Mutating an antibody Fv against the hydrogenase maturation factor HypA

The target is HypA from Limnothrix, a member of a protein family that helps deliver nickel to hydrogenases.

Target sequence: MHELGITQELVRLALAQAQGAPIRRLGLAVGALSGISTEAIAFCFGPCAMGTALEGAELDITIVPGRARCHHCGRDFPLDDVVGICPHCNSLDWAIEAGQDLILKTLEIIPCA

The site consists of strands and neighbouring loops, and the binder is an antibody Fv with this starting sequence: VH: QVQLQESGPGLVAPSQSLSITCTVSGFSLTSNQVNWVRQPPGKGLEWLGMINANGETNYNSALKSRLSISKDNSKSQVFLKMNSLHTDDTARYYCARESSSSLDYWGQGTTLTVSS VL: DIVLTQSPASLSASVGETVTITCRASGNVNKYFAWYQQKQGKSPQLLVYSASYLADGVPSRFSGSGSGTQYSLKINSLQPEDFGSYYCQHNLGDPLTFGGGTKLEIK

Backbone model:
């Protein structure tokens, strides 16, 4: 499963950033246009975190909506799927500005008692 | 840090002209569109028009003959002019930034009263 | 021009209830659709854009849905701060238009 490999890499990166500290919460931003299933990531997270400092941690996933900018009229617009034209001026000359990335957004460490 | 602020005359006589200035900060008028919206006392929102990043304008068809929108990119200002004012033009006037086909930041609005 | 018919015009509800406001467009607006909240004496604030995406800082008890000509705003578990006026808006082509508004009052 493609998302299993992605989830394994996310766990590896989070553990490296925490430098051995136990982790309470992991925040992930997933672009709506990335092609990544948030449900599959959530499903894989528990097994991938088992036996690590992430075991029992919460996973918060935020979807980042797609956004494009038209180069003809300068207006930005929301993008759910591949859009053929700008909805405001009908130009084919536009580019995606947001919604393609997967970003480890936040990392909350468990403080010492 | 995105902010818009309207300023206008407050009180104007019928048949005169209105000029309202929208001063913006936290974004560039060379890459963003600004819309004008008004709200008469106790009533709903009415779109007046817009100016896009390229300086092109469009207007509410019912008001088009009386409206003019312009901007000065270097001063970060957008201007609304309205001719031949009626008492029906009494309203709170807003400027708002457009992003993702919606109005995500609004000014506080400025009240125009058209009265003798 | 596309006309938005918003209903109901006014609505009374208690804290903790769930309410739905609807908006019908006279033509297909293809999810170029937004919802705004306006508290008395304040500027409108964006709640929902692109029919279903929450604006930054908007509580998850708000949700938007719809496509084509039929759109809805749902508010789960009403809070005291949710009372005020709500407006729908479309922005497919020109001109941009607003619905007539819905006043949500405490019962």
């Amino acid at each position: 499963m493609h998302e299993l490999g992605i989830t394994q890499e996310l766990v590896r990166l989070a553990l490296a950033q925490a430098q051995g500290a136990p982790i309470r919460r992991l925040g992930l931003a997933v672009g709506a246009l990335s092609g990544i299933s948030t449900e599959a990531i959530a499903f894989c997270f528990g097994p991938c975190a088992m036996g690590t400092a992430l075991e029992g941690a919460e996973l918060d996933i935020t979807i980042v909506p797609g956004r494009a900018r038209c180069h003809h009229c300068g207006r930005d617009f929301p993008l759910d799927d591949v859009v053929g034209i700008c909805p405001h001026c009908n130009s084919l000359d536009w580019a995606i500005e947001a919604g393609q990335d997967l970003i480890l957004k936040t990392l909350e460490i468990i403080p010492c008692a | 840090q995105v902010q818009l602020q309207e300023s206008g005359p407050g009180l104007v006589a019928p048949s005169q002209s209105l000029s309202i200035t929208c001063t913006v900060s936290g974004f560039s008028l060379t890459s963003n569109q600004v819309n004008w919206v008004r709200q008469p006392p106790g009533k709903g929102l009415e779109w007046l028009g817009m100016i896009n990043a390229n300086g092109e304008t469009n207007y509410n068809s019912a008001l088009k003959s009386r409206l003019s929108i312009s901007k000065d990119n270097s001063k970060s200002q957008v201007f609304l002019k309205m001719n031949s004012l009626h008492t029906d033009d009494t309203a709170r006037y807003y400027c708002a930034r457009e992003s993702s086909s919606s109005l995500d930041y609004w000014g506080q609005g400025t009240t125009l009263t058209v009265s003798s | 021009d596309i006309v938005l018919t918003q209903s109901p015009a006014s609505l009374s509800a208690s804290v903790g209830e769930t309410v739905t406001i609807t908006c019908r467009a006279s033509g297909n607006v293809n999810k170029y659709f937004a919802w705004y909240q306006q508290k008395q004496g304040k500027s409108p604030q964006l709640l929902v854009y692109s029919a279903s995406y929450l604006a930054d800082g908007v509580p998850s008890r708000f949700s938007g849905s719809g496509s084509g000509t039929q759109y809805s705003l749902k508010i789960n578990s009403l809070q005291p701060e949710d009372f005020g006026s709500y407006y729908c808006q479309h922005n497919l082509g020109d001109p941009l238009t607003f619905g007539g508004g819905t006043k949500l009052e405490i019962k």

Binder residues carry the prefix H: (heavy) or L: (light) and are numbered sequentially along each chain; target residues have no prefix. Initially, the heavy chain makes polar contacts around Arg75 and Asp76, while the light chain rests on Pro65, Pro78 and Pro87. All structures and outcomes here are computed rather than measured, and real binding may differ.

The first variant carries L:S50Y, replacing a CDR-L2 serine that lies against Pro78. The predicted hold on the target is far tighter. The tyrosine spans Pro78, Leu79 and Asp80, L:Lys31 gains a salt bridge to Asp80, and H:Asn52 and L:Tyr32 gain hydrogen bonds to the target backbone. The ring probably fills space that serine leaves empty. This variant becomes the running best.

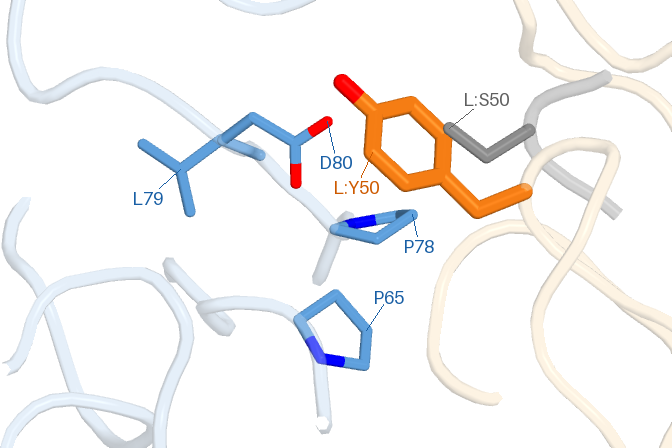
L:S50Y beside Pro65, Pro78, Leu79 and Asp80, with the old side chain gray, the new one orange and target residues blue. Each close-up shows one of several predicted models, with close polar atoms joined by dashes; the text goes by what most predictions agree on, which may be fewer bonds.

L:D94S removes a CDR-L3 aspartate that forms a salt bridge with Arg75. In essence, the mutation pushes predicted binding neither up nor down. The serine finds no lasting contact, suggesting that the bridge contributes little, as is common for ion pairs exposed to water. The running best is unchanged.

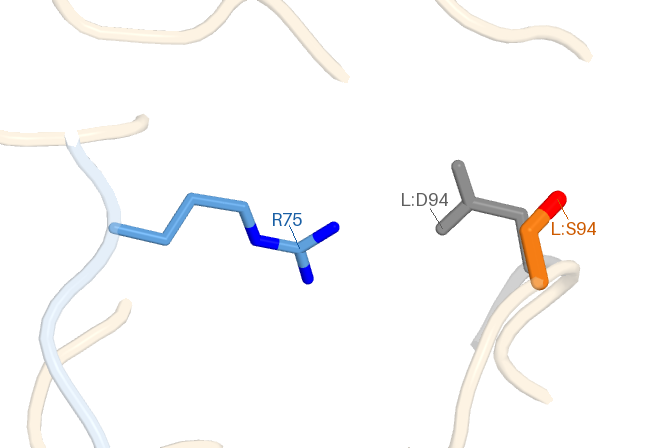
L:D94S and the target's Arg75.

H:S101G + L:Y53H alters a CDR-H3 serine that hydrogen-bonds to His88 and the Asp76 backbone, and a CDR-L2 tyrosine lying against Ile63 and Pro65. The net result is poorer predicted binding, and the pair is dropped. Glycine only grazes Asp76 and Pro78, while histidine keeps Pro65 but not Ile63. Lost hydrogen bonds, reduced packing or both could be responsible.

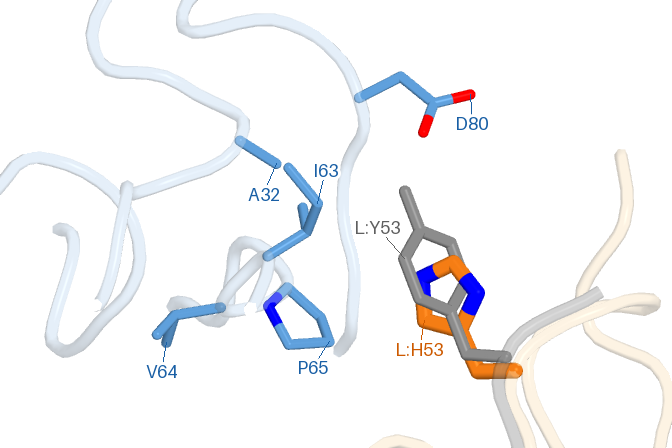
L:Y53H near Ile63, Val64, Pro65 and Asp80.

H:S101G + L:Y50S changes the same heavy-chain serine and reverts the tyrosine covering Pro78, Leu79 and Asp80. Where these mutations are made, computed affinity falls sharply. Both new residues make only glancing contact, and the salt bridge from L:Lys31 to Asp80 disappears. Losing the ring is the likely main cause, given its effect when introduced alone. Neither mutation is kept.

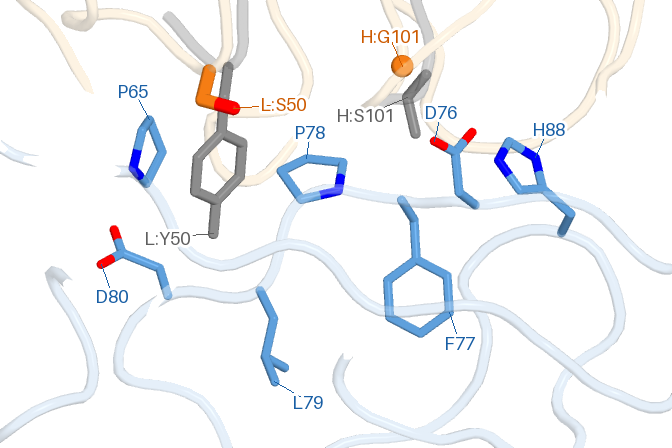
H:S101G + L:Y50S with Asp76, Pro78, Leu79, Asp80 and His88.

Here H:N52T + L:Y49L is examined. The CDR-H2 asparagine hydrogen-bonds to the Cys73 backbone, and the framework tyrosine rests on Pro65. Modelled binding is enhanced, and the pair enters the running best. The threonine and H:Met50 now lie against Arg75, the leucine merely brushes Pro65, and L:Asp56 gains a salt bridge to Lys105. These gains may outweigh lost hydrogen bonds to Cys73, Arg75 and His88, but neither mutation can be credited separately.

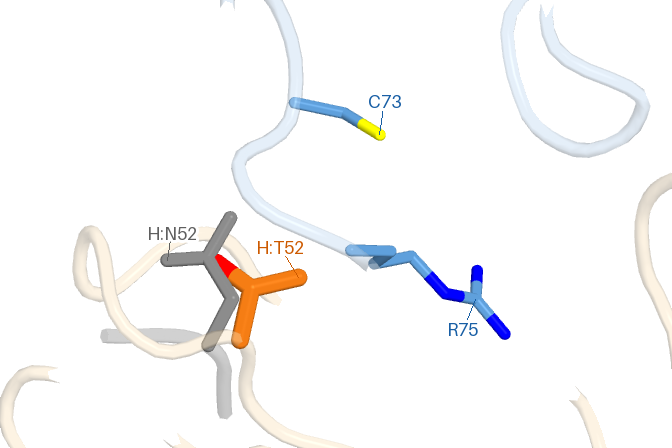
H:N52T beside Cys73 and Arg75.

The next change is L:Y53D, at a tyrosine that now contacts Ile63, Val64 and Pro65 and hydrogen-bonds to Asp80. The predicted hold is looser. Aspartate scarcely reaches Pro65, and packing between CDR-H3 and Pro78 is also lost. A short, charged side chain seems a poor substitute for a ring on this largely nonpolar patch, and the tyrosine stays.

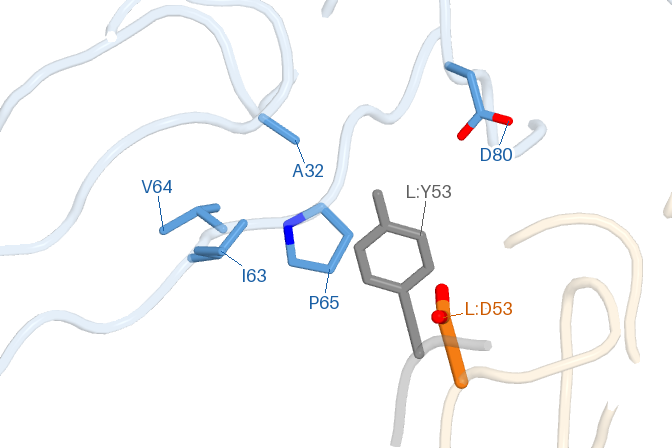
L:Y53D with Ala32, Ile63, Val64, Pro65 and Asp80.

L:N91D replaces a CDR-L3 asparagine in marginal contact with Arg75 and His88. Computed binding essentially does not move. The aspartate forms a salt bridge with Arg75 while L:Asp94 loses its own, so one ion pair apparently just replaces another. The mutation is not carried forward.

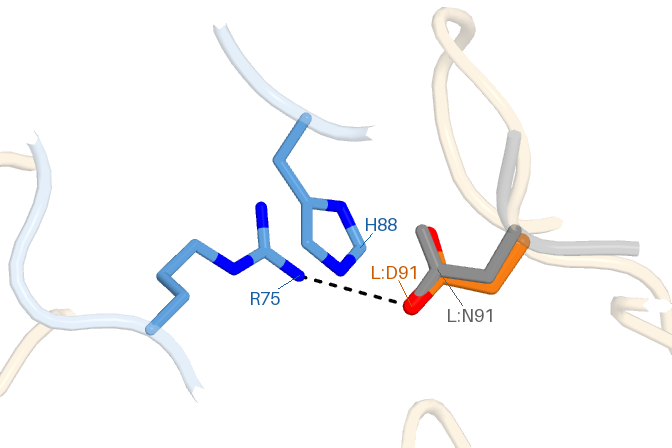
L:N91D near Arg75 and His88.

L:Y50S + L:L92Y changes the tyrosine over Pro78, Leu79 and Asp80 together with a CDR-L3 leucine resting on Pro87. The overall result is much poorer predicted binding, and both are discarded. L:Ser50 retains only Pro78, L:Lys31 loses its salt bridge, and L:Tyr53 leaves Ile63 and Val64. L:Tyr92 touches Pro87 as leucine did, which seems to offer no compensation for the missing CDR-L2 ring.

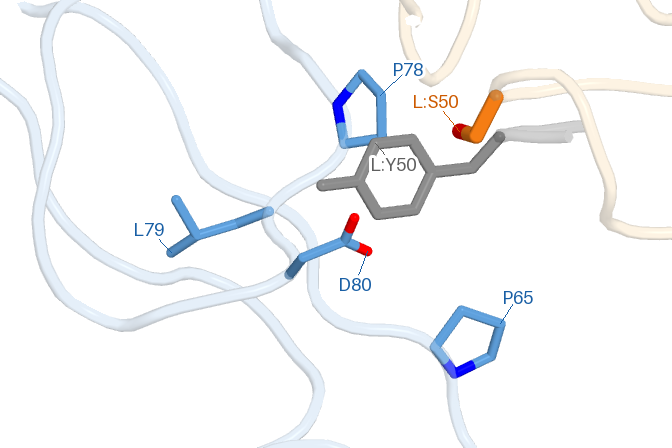
L:Y50S beside Pro65, Pro78, Leu79 and Asp80.

H:E56N + L:Y50S removes that same tyrosine alongside a CDR-H2 glutamate with no persistent target contact. With this pair in place, expected affinity drops steeply. The asparagine only skims Cys73 and the serine Pro78, and the bridge to Asp80 breaks again. The recurring pattern suggests that L:Tyr50 also supports its neighbours' contacts. The running best stands.

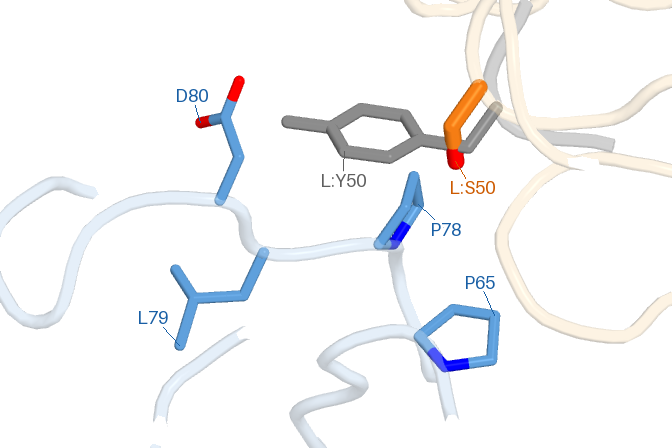
L:Y50S and the target's Pro78, Leu79 and Asp80.

L:D56W is examined next, at the CDR-L2 aspartate paired with Lys105. Predicted binding is enhanced by it, and it joins the running best. The tryptophan lies across Gly27, Leu28, Ala29, Thr62, Lys105 and Thr106. Covering this strand surface with a broad indole probably more than repays the loss of the salt bridge and of hydrogen bonds from H:Ser99 and H:Ser101.

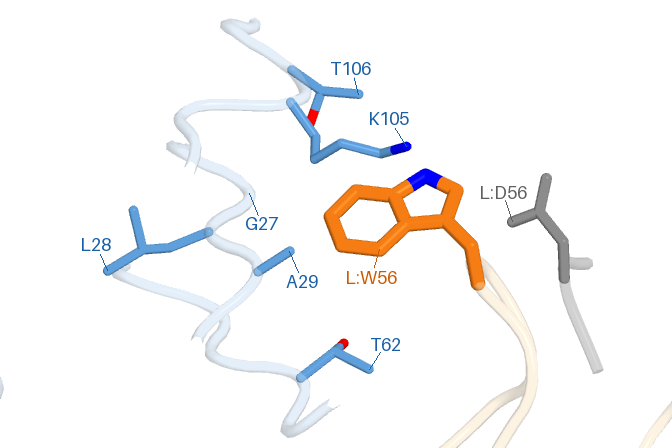
L:D56W with Gly27, Leu28, Ala29, Thr62, Lys105 and Thr106.

The change H:S100T affects a CDR-H3 serine that touches Pro78 and has a backbone hydrogen bond to Asp76. The modelled hold is neither tighter nor looser. Threonine preserves those contacts and reaches Arg67, and the neighbouring serines regain their hydrogen bonds. The contacts do not explain the lack of benefit, and serine is retained.

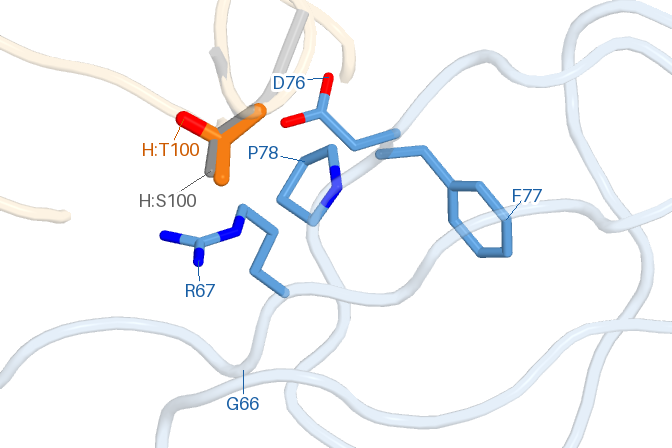
H:S100T near Arg67, Asp76 and Pro78.

L:Y50N + L:Y53L replaces both CDR-L2 tyrosines, the first covering Pro78 to Asp80 and the second Ala32, Ile63 to Pro65, and Asp80. The pair pushes predicted binding far downward and is not kept. The binder cannot be placed reliably on the target, so no new contacts can be described. Losing both rings plausibly removes too much of the interface.

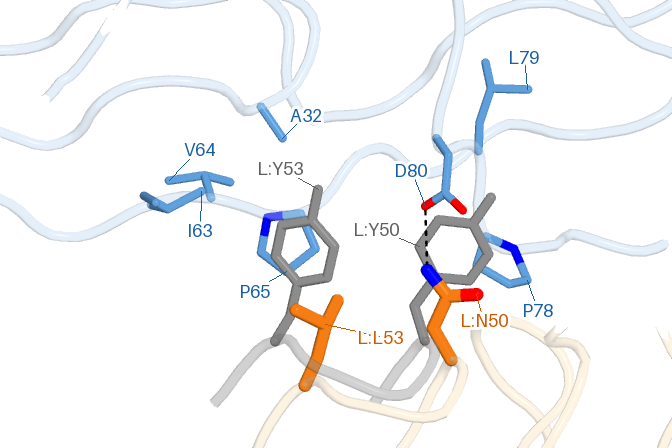
L:Y50N + L:Y53L with Ile63, Pro65, Pro78 and Asp80.

L:Y50D alone puts an acid in place of the ring on Pro78, Leu79 and Asp80. The upshot is far poorer computed binding. Again the modelled arrangement is too uncertain to interpret, though lost packing and repulsion from Asp80 are reasonable suspects. The tyrosine remains.

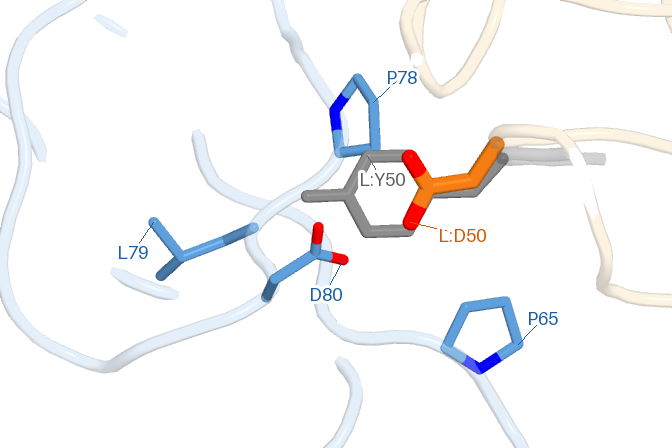
L:Y50D beside Pro65, Pro78, Leu79 and Asp80.

H:A53Q lengthens a CDR-H2 alanine that just reaches Arg69. Where this mutation is made, predicted affinity is preserved. Glutamine lies against Gly74 and hydrogen-bonds to its backbone, a gain perhaps offset by the cost of ordering a flexible, polar side chain. The running best keeps alanine.

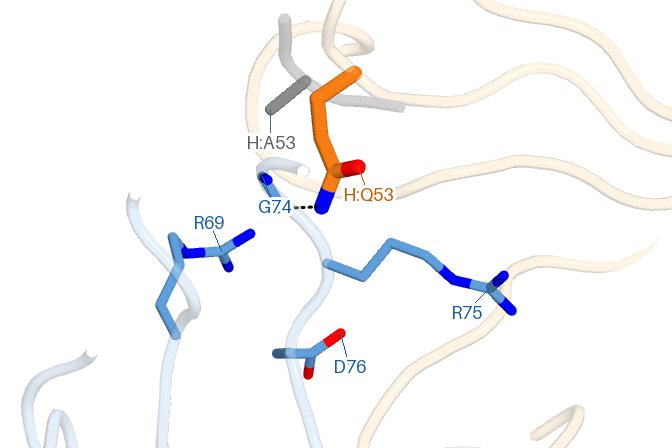
H:A53Q near Arg69, Gly74, Arg75 and Asp76.

Here L:Y32I + L:Y50D is examined, changing the CDR-L1 tyrosine on Pro78 and Pro87 and the CDR-L2 tyrosine on Pro78 to Asp80. Modelled binding is greatly diminished, and the pair is dropped. Isoleucine still meets both prolines. Aspartate keeps Pro78 but brings its negative charge close to Asp80, which loses its bridge to L:Lys31. Since L:Y50D is very damaging alone, it probably suffices to explain the result.

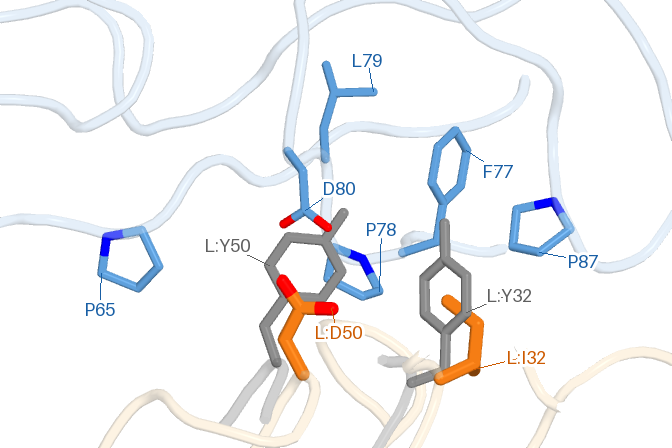
L:Y32I + L:Y50D with Pro78, Leu79, Asp80 and Pro87.

The change H:S101G is now made alone, at a serine that currently rests on Pro78. The predicted hold is about the same, and the running best is unchanged. Glycine makes only faint contact with Asp76 and Pro78, so the serine side chain appears dispensable here. This hints that the light-chain mutations caused the losses in the earlier pairs, although the serine then had hydrogen bonds that it now lacks.

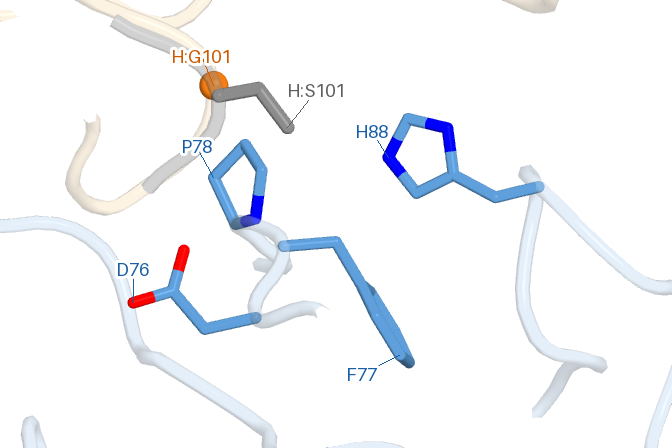
H:S101G beside Asp76, Phe77, Pro78 and His88.

The best design overall carries H:N52T + L:Y49L + L:S50Y + L:D56W. It is predicted to bind far better than the starting design, and its interface is modelled with confidence.

Final sequence: VH: QVQLQESGPGLVAPSQSLSITCTVSGFSLTSNQVNWVRQPPGKGLEWLGMITANGETNYNSALKSRLSISKDNSKSQVFLKMNSLHTDDTARYYCARESSSSLDYWGQGTTLTVSS VL: DIVLTQSPASLSASVGETVTITCRASGNVNKYFAWYQQKQGKSPQLLVLYASYLAWGVPSRFSGSGSGTQYSLKINSLQPEDFGSYYCQHNLGDPLTFGGGTKLEIK

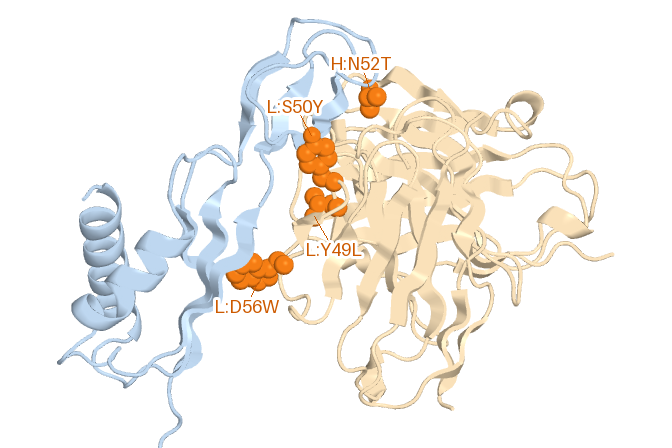
The final complex, with the target pale blue, the binder pale orange and side chains that differ from the start as orange spheres.

For this target, the predictions favor large aromatic side chains along CDR-L2: L:Tyr50 over Pro78 to Asp80, L:Tyr53 over Ile63 to Pro65, and L:Trp56 on the strands around Leu28 and Lys105. Nearby, L:Lys31 supplies a positive partner for Asp80, and L:Tyr32 and L:Leu92 offer nonpolar surface to Pro87. The heavy chain surrounds Arg75 with the acidic H:Glu98 and packing from H:Gln33, H:Met50 and H:Thr52. That threonine is favored jointly with L:Leu49, while the other supporting roles are inferred from contacts alone.

The main things to avoid are small polar or acidic residues in place of L:Tyr50, and aspartate in place of L:Tyr53. Adding or exchanging polar contacts around Gly74 to Asp76 makes little predicted difference. What the predictions favor most is broad aromatic coverage of the prolines and adjacent strands, with negative charge kept away from Asp80.